Q: What are the two sequences?

A: The target is a DUF4431 domain-containing protein from Escherichia albertii, possibly just one domain of it: MAASPGEGYWNGSLHHDPLFSTTLAKVALQREQRCAREGDTLSVTGLLHQKGEGKSAYWIITPDKPLFCVRDVDTRGRNWNRQLQLVLTADERSALRYLLDKSVVVGGDLFLALGDMHHTPLLLDNIFILT

The starting design is an 81-residue minibinder: GPVPLTNEQKKELFKLLVEEGEKEVKAGVRSLEELVDIMMRFVAERGIRVARELLEKILKPALKYLGEKHGDKRYYDIISQ

Q: Where do they meet?

A: The site combines a nonpolar patch of the target, including V87, L114 and M117, with charged residues such as R93 and D125. The binder faces it with helices 1, 3 and 4. All structures and binding effects here are computed, and none is measured. Each mutant is compared with the template, meaning the best design so far.

Q: Binder K11, in helix 1, rests against target L114. What does K11I do?

A: Predicted affinity decreases. I11 still touches L114, but the binder shifts on the target. Lysine's long, flexible chain may fit against the leucine more easily than a side chain branched near the backbone.

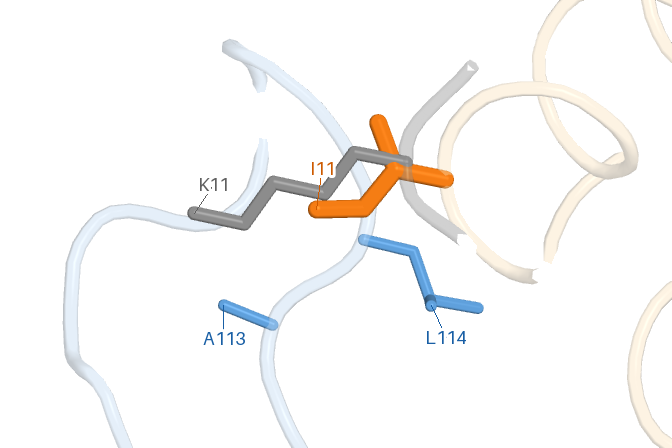
K11I beside target A113 and L114, with the old side chain in gray, the new one in orange and target residues in blue. In every panel, a dashed line is a polar contact in that particular model; only those that persist from model to model count as bonds in the text.

Q: Binder K57, in helix 3, has no stable contact with the target. What about K57R?

A: Computed binding goes up, and this mutant becomes the template. R57 lies against target G39. Arginine keeps the positive charge but reaches farther, and its flat end probably suits the backbone that a glycine leaves exposed.

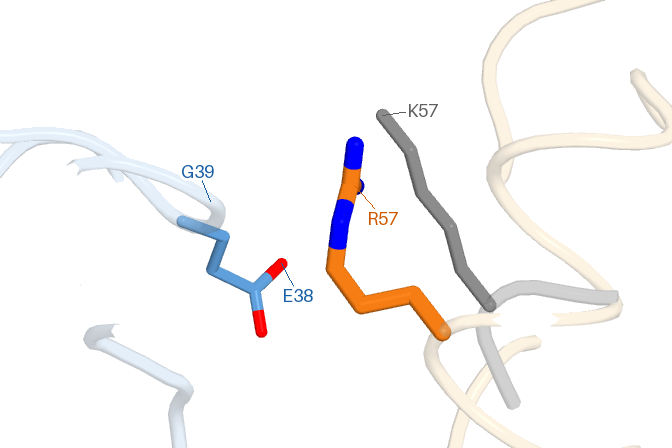
K57R with target E38 and G39.

Q: Binder K64, also in helix 3, touches target V87 and forms a salt bridge with D125. How does K64W fare?

A: Predicted affinity decreases sharply. W64 contacts target V87 and M117 and hydrogen-bonds to the backbone of L88, but the salt bridge is gone and the binder moves. In this template, the new contacts apparently cannot make up for losing the link to D125.

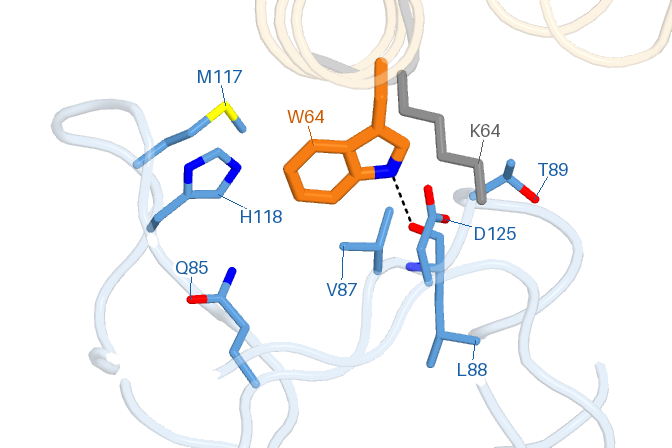
K64W with target residues including V87, L88, M117 and D125.

Q: Back at binder K11 and its contact with target L114, what happens with K11V?

A: Computed binding goes down, although V11 keeps that contact. Valine and isoleucine both branch early and carry no charge, so lysine's reach, flexibility or charge may matter more here than added hydrophobicity.

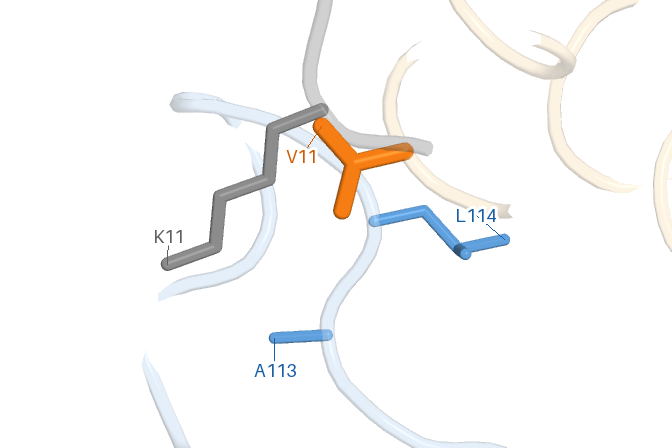
K11V with target A113 and L114.

Q: Binder Y65, in helix 3, leans on target M117. What is the effect of Y65L?

A: There is a large decrease in predicted affinity. The binder can no longer be placed reliably, so no contacts can be assigned to L65. Aromatic rings often pair well with methionine, and leucine may be a poor substitute for that broad face.

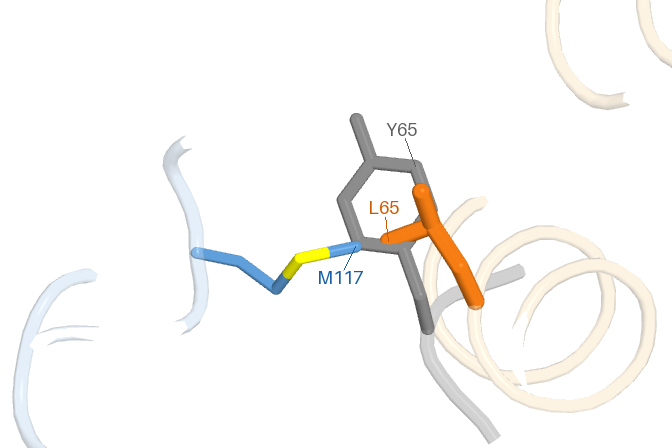
Y65L with target M117.

Q: And Y65V, at the same contact with target M117?

A: Computed binding goes down. V65 still reaches M117 but presumably covers less of it than the ring does. The contacts do not explain why valine costs less than leucine.

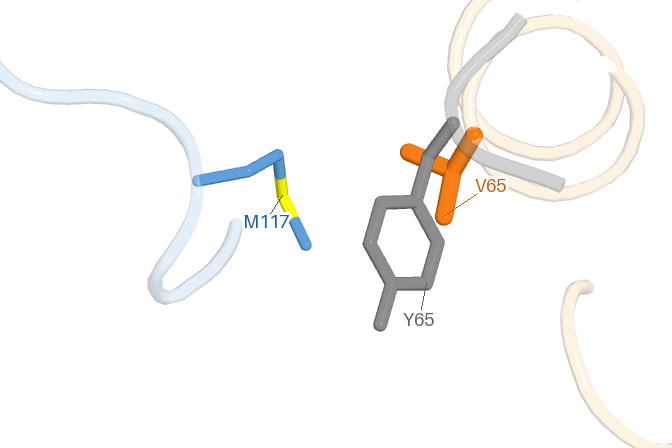
Y65V with target M117.

Q: Binder K73, in helix 4, only grazes target D91. What does K73D do?

A: Predicted affinity decreases steeply. D73 makes no lasting contact, and the binder shifts, bringing its P61 against target L114. The mutation puts a negative charge near an aspartate, so attraction likely turns into repulsion.

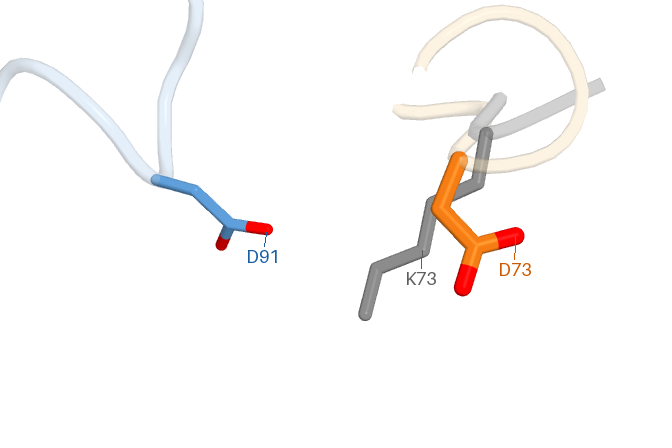
K73D with target D91.

Q: What if binder Y65 meets target M117 as a methionine, in Y65M?

A: Computed binding goes down here too. M65 keeps the contact, so merely touching M117 seems insufficient. Leucine, valine and methionine all fall short, which suggests a need for tyrosine's ring, or possibly its hydroxyl.

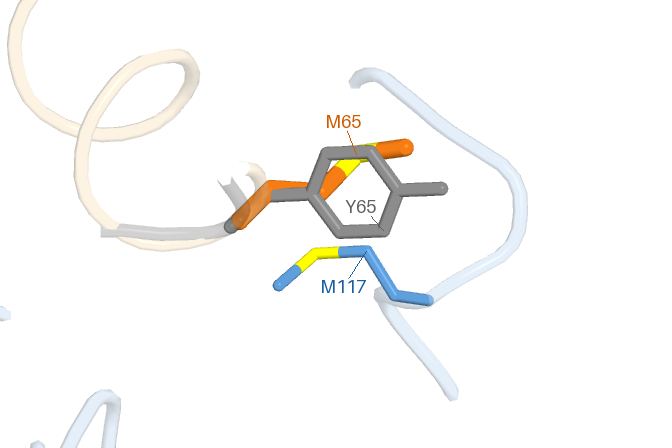
Y65M with target M117.

Q: Binder P61, in helix 3, sits against target F111 in the template. How does P61H turn out?

A: Predicted affinity increases, and the template now carries K57R+P61H. H61 keeps F111 and also reaches target L114 and D125, while binder K64 loses touch with V87. A polar ring plausibly suits this meeting of nonpolar and acidic residues. Replacing proline may also let the helix form more regularly.

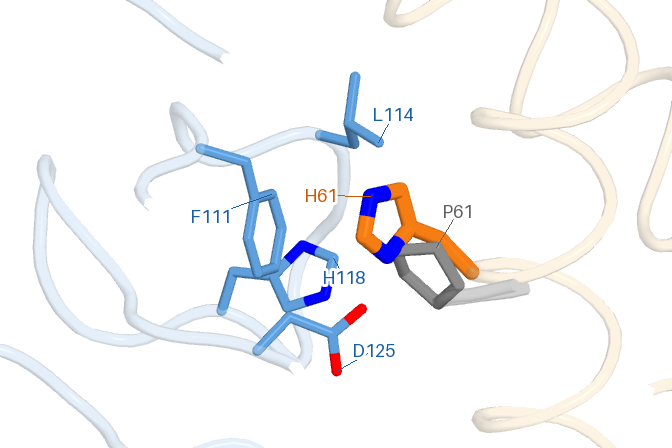
P61H with target F111, L114, H118 and D125.

Q: Binder K15, in helix 1, holds no regular contact with the target. What about K15R?

A: Computed binding stays about level, so the template stands. The binder shifts, but R15 finds no partner either. With the charge preserved and nothing close by, the extra reach probably has little to offer.

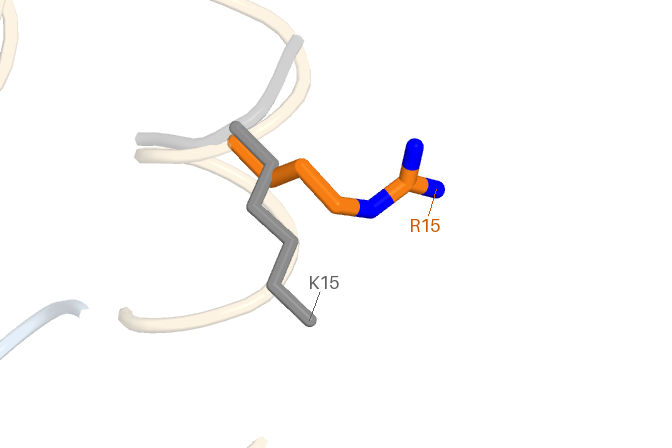
K15R, with no target residue near enough to draw.

Q: Binder Y76, in helix 4, rests on target T89. What comes of Y76E?

A: Predicted affinity is essentially unchanged, and the mutation is not kept. E76 still touches T89 and hydrogen-bonds to the backbone of target A90. As the binder shifts, its K10 meets L114 and its R57 bonds to the backbone of D109 and L110. However, binder N7 loses its bond to the backbone of D72, H61 leaves L114, and K64 loses its salt bridge to D125. Gains and losses seem to cancel.

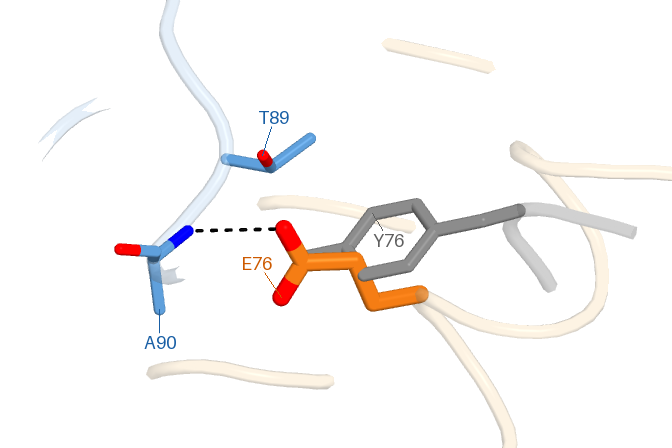
Y76E with target T89 and A90.

Q: In the current template, binder K64 forms a salt bridge with target D125 and a hydrogen bond with N126. What does K64W do here?

A: This time computed binding goes up, making K57R+P61H+K64W the template. W64 again lies against target V87 and M117 and bonds to the backbone of L88. The binder moves so that its K10 touches L114 and its R57 bonds to the backbone of D109 and L110. Binder F14, H61 and E68 lose contact with target M117, L114 and T89, respectively.

Only P61H separates this mutant from the earlier K64W, so the benefit depends on position 61. H61 may take over the engagement of D125, freeing position 64 to cover the nonpolar patch.

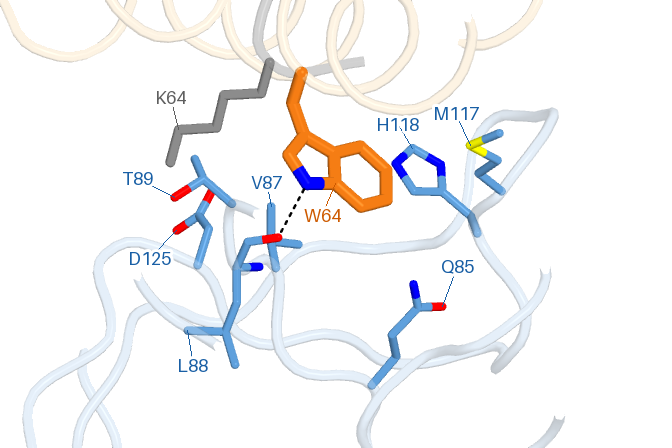
K64W with target residues including V87, L88, M117, H118 and D125.

Q: Binder V18, in helix 1, has no consistent target contact. How does V18E fare?

A: Predicted affinity decreases. E18 makes no contact either, and binder Y65 loses touch with target D116. The new charge may disturb how the binder's helices sit together, though the contacts leave the cause uncertain.

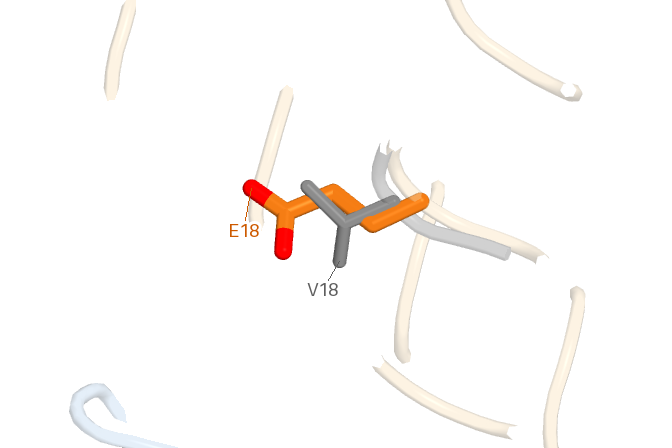
V18E, with no target residue near enough to draw.

Q: Binder E45, in helix 2, does not engage the target. What does reversing its charge with E45R do?

A: Computed binding hardly moves, and the template stays. R45 also remains clear of the target, probably too distant for its charge to matter.

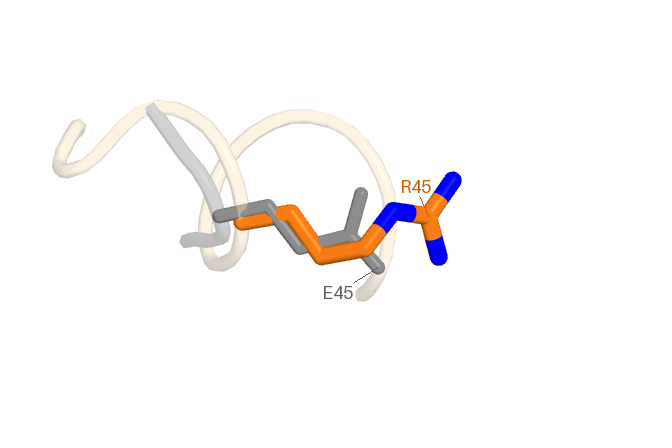
E45R, with no target residue near enough to draw.

Q: Binder G21, in helix 1, has no steady partner on the target. What about G21A?

A: Predicted affinity holds about even, so G21 remains. A21 gains no contact. Alanine generally favors a helix more than glycine does, but any such benefit does not show here.

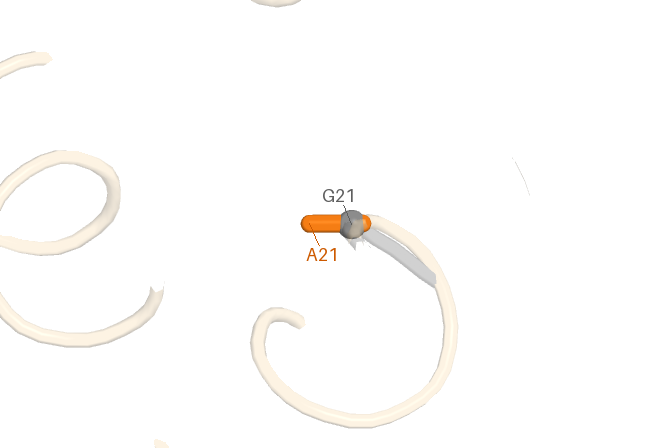
G21A, with no target residue near enough to draw.

Q: Binder I58, in helix 3, presses against target L114. What happens with I58Q?

A: Computed binding goes down by a wide margin. Q58 touches target F111 instead, while binder H61 loses H118 and Y65 loses D116. A polar amide is likely a poor match for the leucine, and the mismatch appears to unsettle contacts farther along the helix.

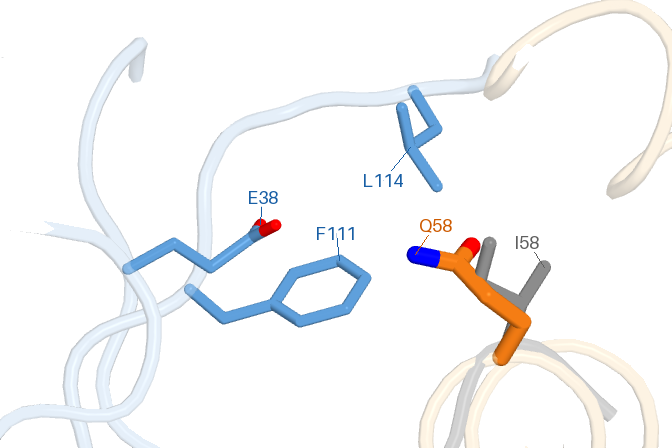
I58Q with target E38, F111 and L114.

Q: Which design is best overall?

A: It is K57R+P61H+K64W, with a confidently modelled interface and predicted affinity far above that of the start: GPVPLTNEQKKELFKLLVEEGEKEVKAGVRSLEELVDIMMRFVAERGIRVARELLERILKHALWYLGEKHGDKRYYDIISQ

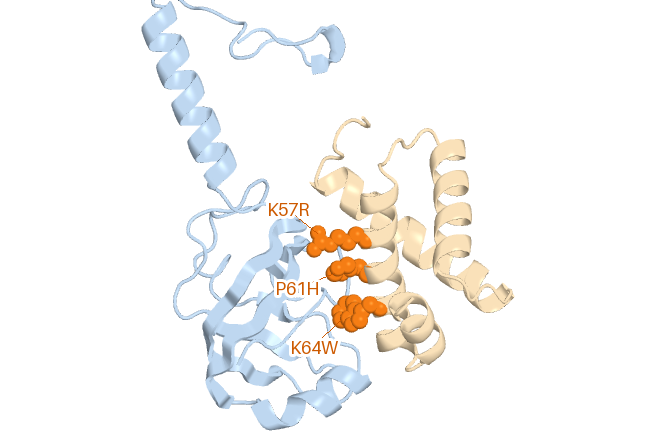
The final complex, with the target in pale blue, the binder in pale orange and the side chains that differ from the start as orange spheres.

Q: What does this target want from a binder?

A: The predictions favor an interface centered on binder helix 3. In the final model, R57 hydrogen-bonds to the backbone of target D109 and L110, lies against F111 and forms a salt bridge with D125. The polar ring of H61 touches V87 and F111 and hydrogen-bonds to H118 and D125. With that histidine present, tryptophan at 64 is favored over V87 and M117. Position 58 suits a hydrophobic side chain against L114, and position 65 suits tyrosine against D116 and M117.

Around that core, binder K10, K11 and F14 flank target L114. Binder K10, E68 and K73 pair with opposite charges on target E38, R93 and D91, respectively, although K10, F14 and E68 are untested by mutation. Position 76 accepts tyrosine or glutamate, and the changes tried at 15, 21 and 45 make little difference.

The predictions argue against isoleucine or valine at 11, glutamate at 18, glutamine at 58, aliphatic replacements at 65 and aspartate at 73. They also disfavor trading K64 for tryptophan while position 61 is still proline.